# Mutating a minibinder against a Maleae S-protein homolog

The target was an S-protein homolog from Maleae: MAASSSSLIRNSAFLLVLTFLVTVTSTARYVGALHIDVKLTNDLGAGLNLTVHCKSIEDLGVHVVPYNGFYNFTMDLSFFEVPPHYCQFKWKNVTYPWFLIYDQSRDWNLCRNYCPWSIKQQRLCMRTSNSGATKEHCYTWGS

The starting design was a 63-residue minibinder: MRRRDDDDDDENRDDIAFLSFLIRETEPRLRQVENGGGSRQQEASIRRQLAQIRALRARKRAQ

The predicted pose of the binder on its target:
Amino acid sequence: MAASSSSLIRNSAFLLVLTFLVTVTSTARYVGALHIDVKLTNDLGAGLNLTVHCKSIEDLGVHVVPYNGFYNFTMDLSFFEVPPHYCQFKWKNVTYPWFLIYDQSRDWNLCRNYCPWSIKQQRLCMRTSNSGATKEHCYTWGS
Amino acid sequence: MRRRDDDDDDENRDDIAFLSFLIRETEPRLRQVENGGGSRQQEASIRRQLAQIRALRARKRAQ
Repeated sequence: MAASSSSLIRNSAFLLVLTFLVTVTSTARYVGALHIDVKLTNDLGAGLNLTVHCKSIEDLGVHVVPYNGFYNFTMDLSFFEVPPHYCQFKWKNVTYPWFLIYDQSRDWNLCRNYCPWSIKQQRLCMRTSNSGATKEHCYTWGS
Repeated sequence: MRRRDDDDDDENRDDIAFLSFLIRETEPRLRQVENGGGSRQQEASIRRQLAQIRALRARKRAQ
């Protein structure tokens, strides 16, 4: 009795739910790719710890990164914008002013959702790949 | 017993100062986009960012 009627309704509902789930998971995959990762690698040289302090509307805290190590943070783009992020870098007795590490208008077309930076003594560089070509965007300290 | 901590006041002052820095740095970007340096979507995004930053600063000033 109940199995016969439930079977017909359940099969139709199953098909509709499965079709909806497949569609939803496809679109959710696109939305889920809207996270932006910033990676800051210490390329200063052996024996030099990099102190990184990043801030935006929230303070991301102070992180000490050994040579060849990295610090990364993730920003959620699902709300249509990312506020500017500034970082201050220190090693030994060297301290530089707040640097605009992420600016949506500058960087959206350069690194998309993954923005790897190399922190060096003379400059900092973001590496991007477009159409199979790797490019660097470098900034001199104090510029 | 405790009316106000010196550490809380210093932290709040530092927060307000940094949010003021963010506003000072963000306003020229908005003006550039308003003057044809970007899209309407980019302009709306920067306006929302700026509104969020200003609201947070106002909240901290009221503490």

The site combined the target's strand residues K55, Y86 and W98's neighboring loop surface with the loops around S56 and V82. The binder's first helix lay across K55, S56, Y86 and W98 and reached D103, while its second helix met E81, V82, P83, Q104 and S105.

All structures here were modeled, so every effect on binding is a prediction and not a measurement. Each round mutated the binder and compared the result with the running best, initially the starting design.

## Round 1: F21Q

On the first helix, F21 rested against the target's Y86 and W98. With glutamine there, computed binding went down sharply, and no reliable bound arrangement emerged. A polar amide was probably a poor substitute for a flat, nonpolar ring beside these aromatics.

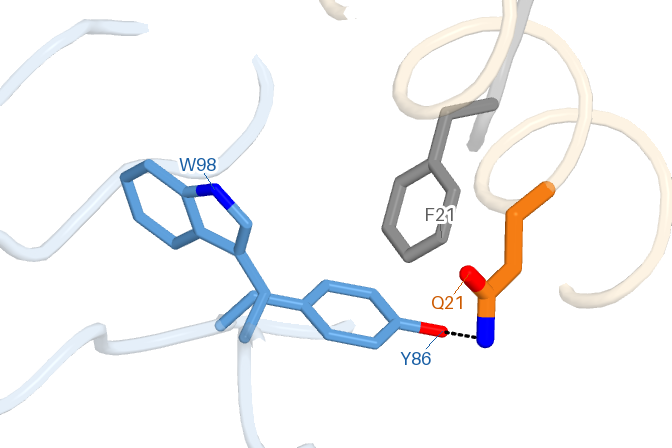
F21Q beside target Y86 and W98, with the old side chain gray, the new one orange and the target's residues blue. Each close-up shows one of several predicted models, with close polar atoms joined by dashes; only those that persist from model to model count as bonds in the text.

## Round 2: Q49R

Q49, on the second helix, touched the target's V82 and P83 and hydrogen-bonded to Q104 and the V82 backbone. Arginine greatly reduced predicted binding and left the binder's placement uncertain. A long, charged side chain may have suited the valine and proline surface poorly.

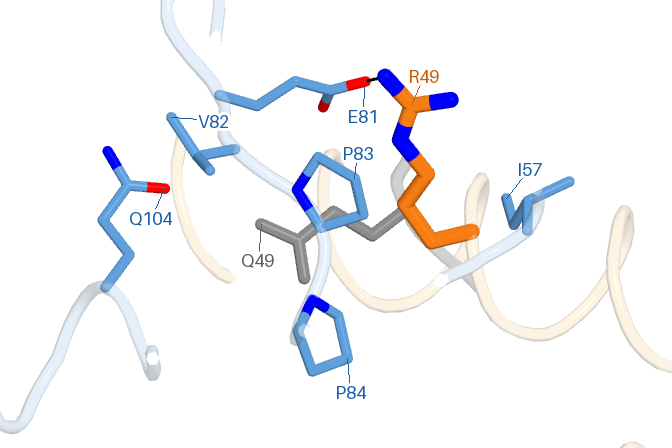
Q49R with target I57, E81, V82, P83, P84 and Q104.

## Round 3: F21W/E25N

F21 and E25, one helical turn apart, both leaned on the target's Y86, and F21 also met W98. The pair of mutations was predicted to destabilize the complex severely. No dependable structure showed whether the bulkier ring, the shorter asparagine or both were responsible.

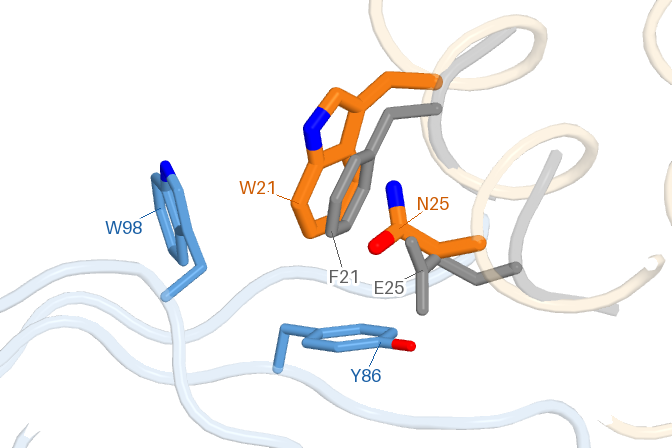
F21W/E25N near target Y86 and W98.

## Round 4: R29F/Q49V

The binder's R29 formed a salt bridge with target D103, while Q49 lay against V82 and P83. Computed binding fell steeply, without a trustworthy docking. Phenylalanine could not pair with an acid and valine had little reach, so either might have contributed.

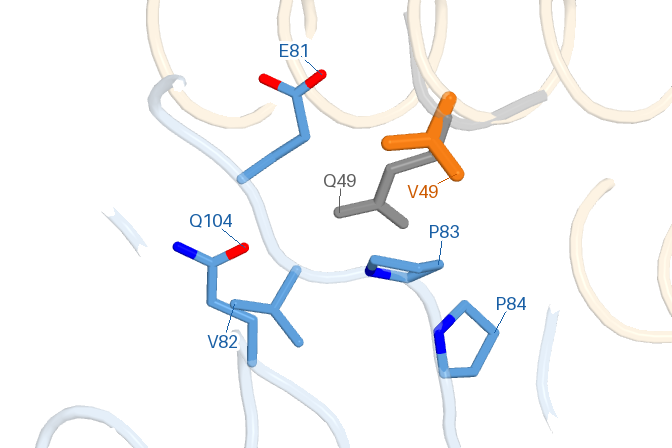
Q49V, laid onto the earlier design's pose, with target E81, V82, P83, P84 and Q104.

## Round 5: E11K/Q49F

E11, on the first helix, had no consistent partner, and Q49 still held its hydrogen bonds at the target's V82 and Q104. Predicted binding improved, and this design became the running best.

F49 gave up those bonds and settled against target I57, P83 and P84, while K11 grazed D59. The binder's F18 gained Y86, and its L22 lost S56. Aromatic rings stack well on prolines, and lysine suits an acidic neighbor, but the mutations' shares could not be separated.

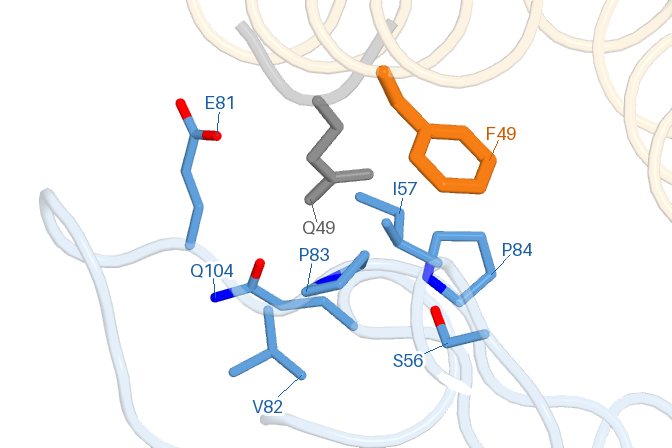
Q49F among target S56, I57, E81, V82, P83, P84 and Q104.

## Round 6: F21V/Q52N

F21 contacted the target's Y86 and W98, and Q52, on the second helix, lay against I57. Shortening both was predicted to destabilize the complex greatly. The binder could not be placed with confidence, perhaps because the smaller side chains fell short of their partners.

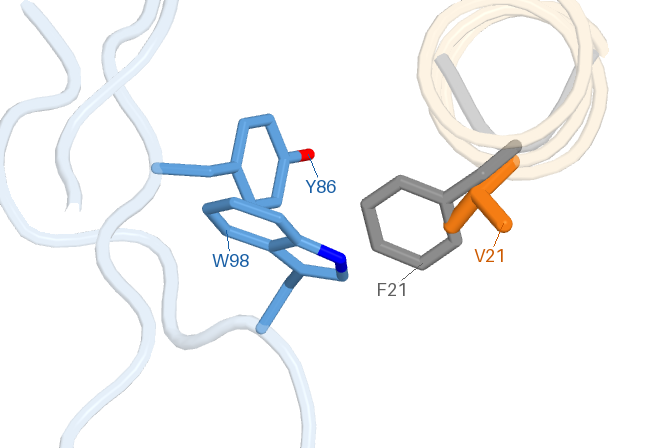
F21V, laid onto the earlier design's pose, beside target Y86 and W98.

## Round 7: F18E/F21V

The binder's F18 and F21 together covered target Y86 and W98, with F18 also meeting K55. Computed binding dropped far below the running best, and no convincing complex formed. Removing both rings and putting a charge beside the target's aromatics probably dismantled the hydrophobic core of the interface.

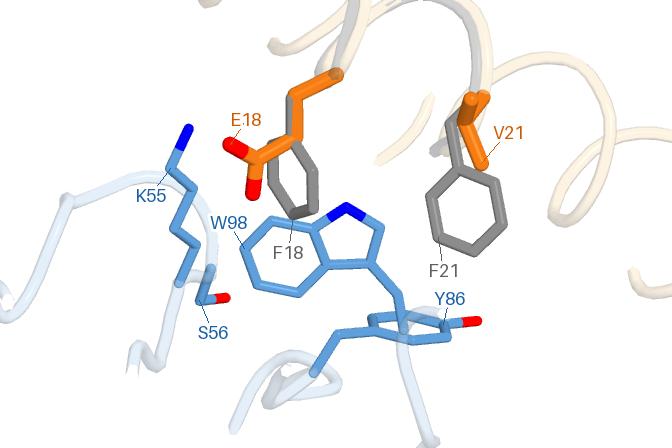
F18E/F21V, laid onto the earlier design's pose, with target K55, S56, Y86 and W98.

## Round 8: F21L/L22Q

F21 and its neighbor L22 both touched the target's Y86, and F21 reached W98. Predicted binding was much reduced, with no well-defined bound position. Leucine kept position 21 greasy but lacked a ring, while glutamine made position 22 polar; either could have mattered.

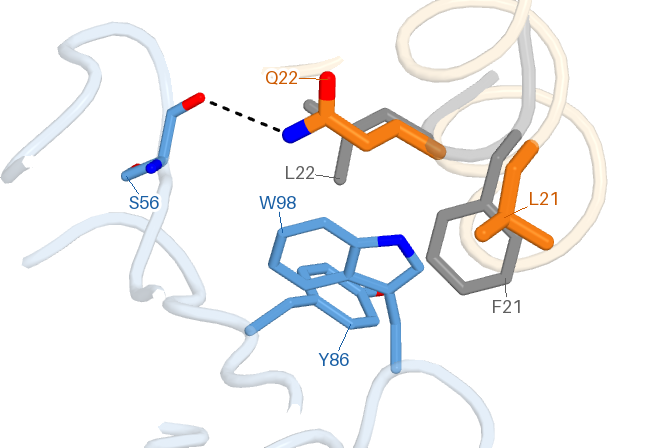
F21L/L22Q near target S56, Y86 and W98.

## Round 9: L22F

In the running best, L22 touched only the target's Y86. With phenylalanine, computed binding went up, and the mutation was carried forward.

F22 spanned target S56, P84 and Y86. The binder's F49 also traded I57 for E81 and V82. The larger ring apparently filled space between the target's loops and strand that leucine had left open.

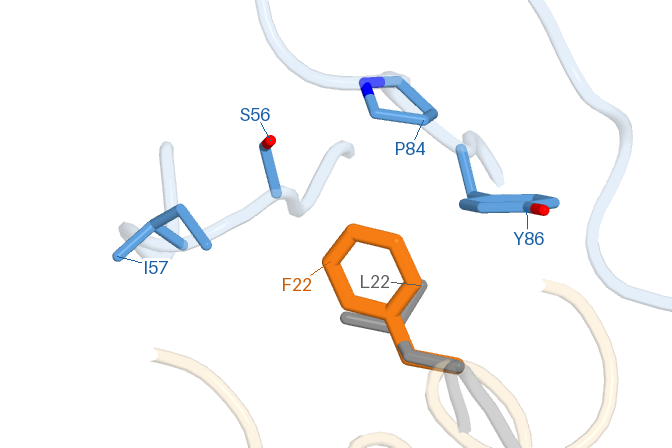
L22F with target S56, I57, P84 and Y86.

## Round 10: E25M

The binder's E25 rested on target Y86. Methionine was predicted to destabilize the complex strongly, leaving no reliable placement. That contact alone did not explain the result, since methionine can also lie against a ring. Glutamate's polarity may have mattered.

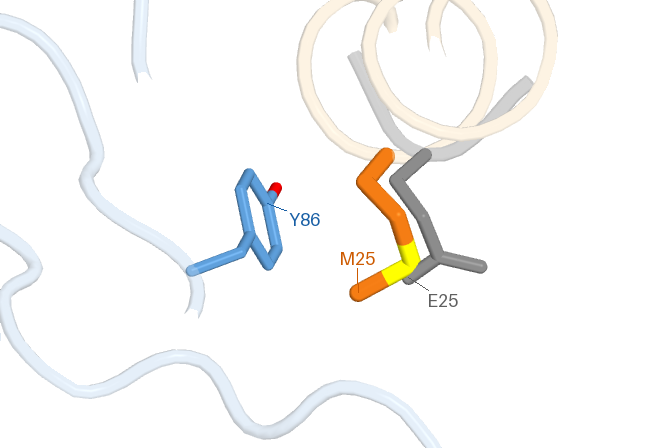
E25M beside target Y86.

## Round 11: F18W

F18 sat against the target's K55, Y86 and W98. Enlarging it to tryptophan sent computed binding far down.

W18 kept those partners and added a hydrogen bond to the backbone of target S56. However, salt bridges from binder K11 to target D59 and from binder D15 to target K55 disappeared. The bigger ring may have nudged this end of the helix out of position.

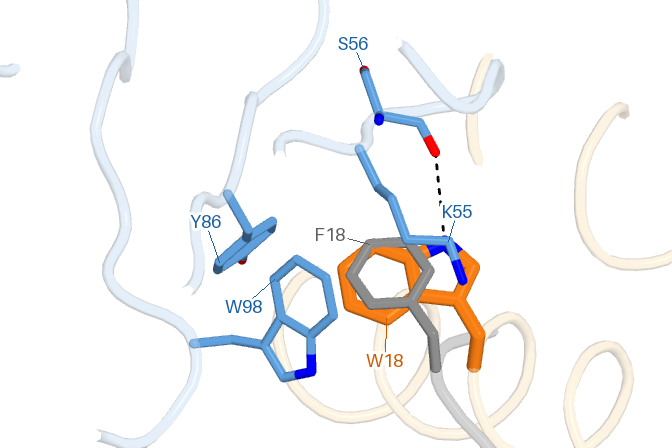
F18W with target K55, S56, Y86 and W98.

## Round 12: P28A/L56K

P28, in the first helix, made no lasting target contact, and L56, in the second, only brushed the target's I57. The double mutation was predicted to stabilize the complex and became the running best.

K56 lay along I57, hydrogen-bonded to its backbone and formed a salt bridge with target E58. The binder's F22 also gained I57. Lysine's greasy stem and charged tip plausibly matched this loop. A28 remained away from the target, but replacing proline may have steadied the helix, so neither mutation could take sole credit.

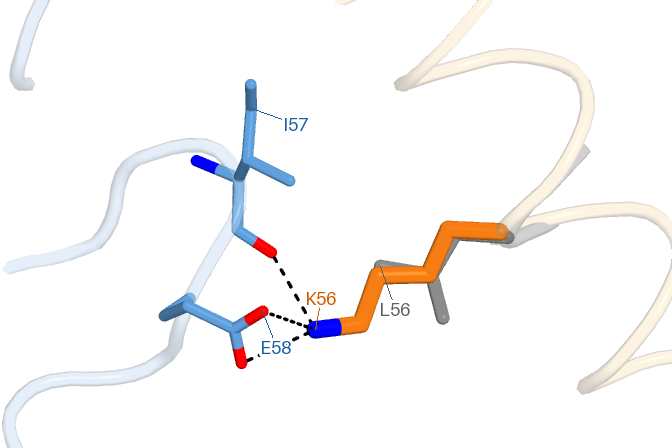
L56K beside target I57 and E58.

## Round 13: D15T/F18I

The binder's D15 paired with target K55, although it also sat near the like-charged D59. F18 met K55, Y86 and W98. Predicted binding was heavily reduced, and the docking became unreliable. Losing a salt bridge and a ring probably outweighed any relief from repulsion.

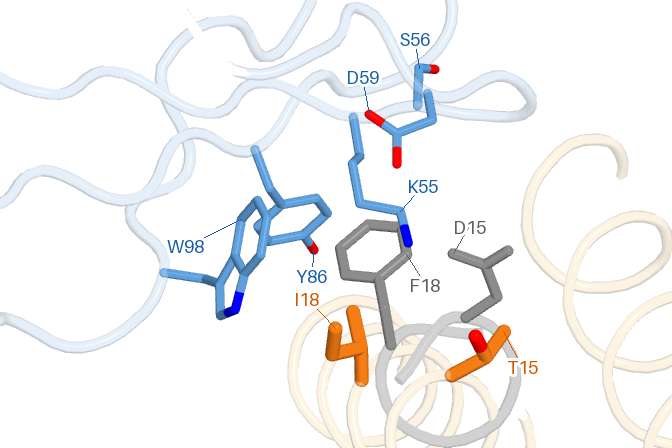
D15T/F18I with target K55, S56, D59, Y86 and W98.

## Round 14: I53Y

I53, on the second helix, made only glancing contact with the target's I57. Tyrosine brought a large fall in computed binding.

Y53 pressed more fully against I57, but the binder's F22 and Q52 both lost that residue. The new ring seemed to displace useful neighbors.

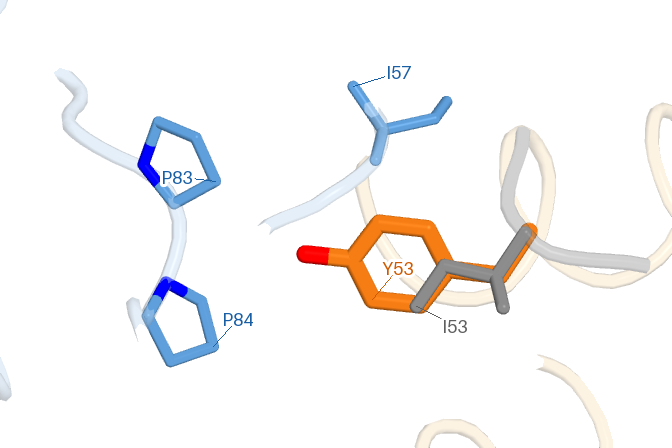
I53Y near target I57, P83 and P84.

## Round 15: E25A/R29I

E25 touched the target's Y86, and R29 paired with D103. Predicted binding was far weaker, and no credible bound structure appeared. The mutations removed both charges from this end of the helix, plausibly loosening it, though their separate effects remained unknown.

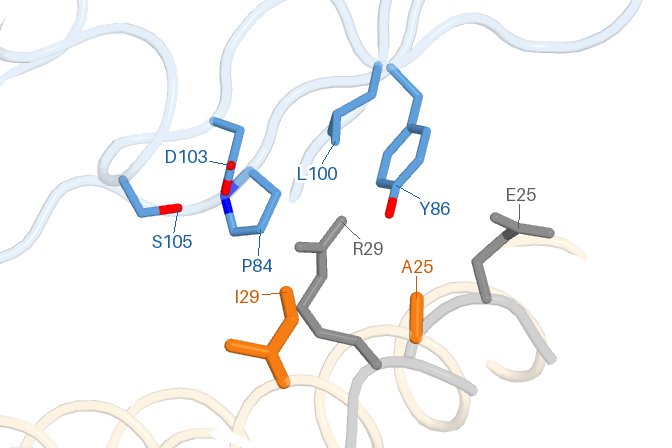
E25A/R29I with target P84, Y86, L100, D103 and S105.

## Round 16: F18W/K56R

F18 contacted the target's K55, Y86 and W98, while the binder's K56 engaged I57 and E58. Together, the mutations were predicted to destabilize the complex substantially.

W18 again added a bond to the target's S56 backbone, and binder D15 again lost its salt bridge with K55. R56 kept E58 but released I57. Because F18W had already been costly alone, arginine's own effect stayed uncertain.

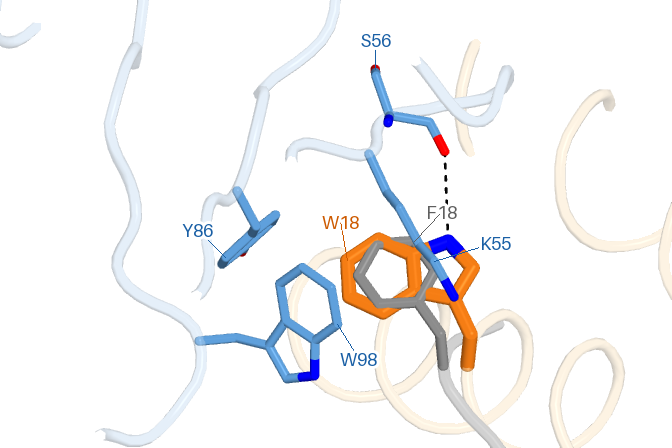
F18W among target K55, S56, Y86 and W98.

## Round 17: K11R/F49W

The binder's K11 paired with target D59, and F49 covered the loop from E81 to P84. Predicted binding was essentially unchanged, so the running best stayed.

W49 kept that loop and added I57, but R11 only skimmed D59. On the binder, R48 lost its salt bridge to E81, S45 lost its hydrogen bond there, and K56 no longer lay along I57. Broader ring contact may have offset these losses.

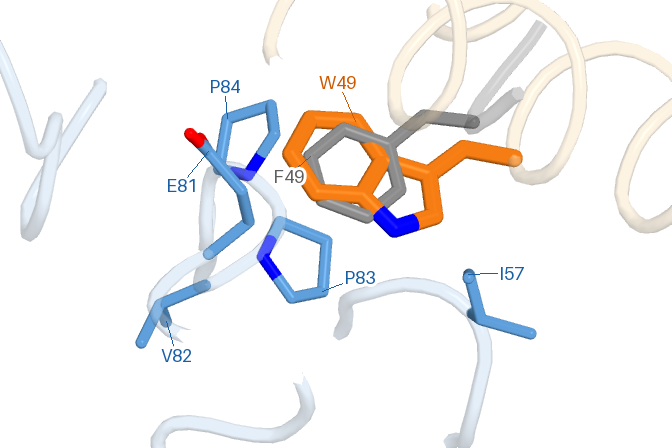
F49W with target I57, E81, V82, P83 and P84.

## The final design: E11K/L22F/P28A/Q49F/L56K

The overall best came from round 12, with a confidently modeled interface and predicted binding far above that of the start: MRRRDDDDDDKNRDDIAFLSFFIRETEARLRQVENGGGSRQQEASIRRFLAQIRAKRARKRAQ

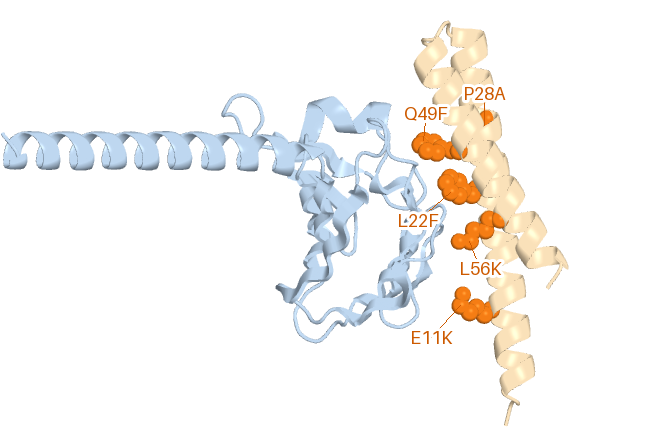
The final complex, with the target pale blue, the binder pale orange and side chains that differ from the start as orange spheres.

## What this target wants from a binder

The predictions favored an aromatic core, with binder F18 and F21 over target Y86 and W98, and F22 reaching from Y86 to S56, I57 and P84. Position 49 appeared to suit a ring against the E81–P84 loop: phenylalanine, or possibly tryptophan.

Around that core, the favored design paired binder K11 with target D59, D15 with K55, R29 with D103, R48 with E81, and K56 with E58. It also kept binder E25 against Y86, S45 bonded to E81 and Q52 against I57. Most of these residues were never tested alone.

The predictions argued against glutamine at 21, arginine at 49, methionine at 25, tryptophan at 18 and tyrosine at 53, and every variant lacking F21 fared much worse. Extra bulk was favored where it seemed to fill open space, and disfavored where a new contact came at the expense of neighboring ones.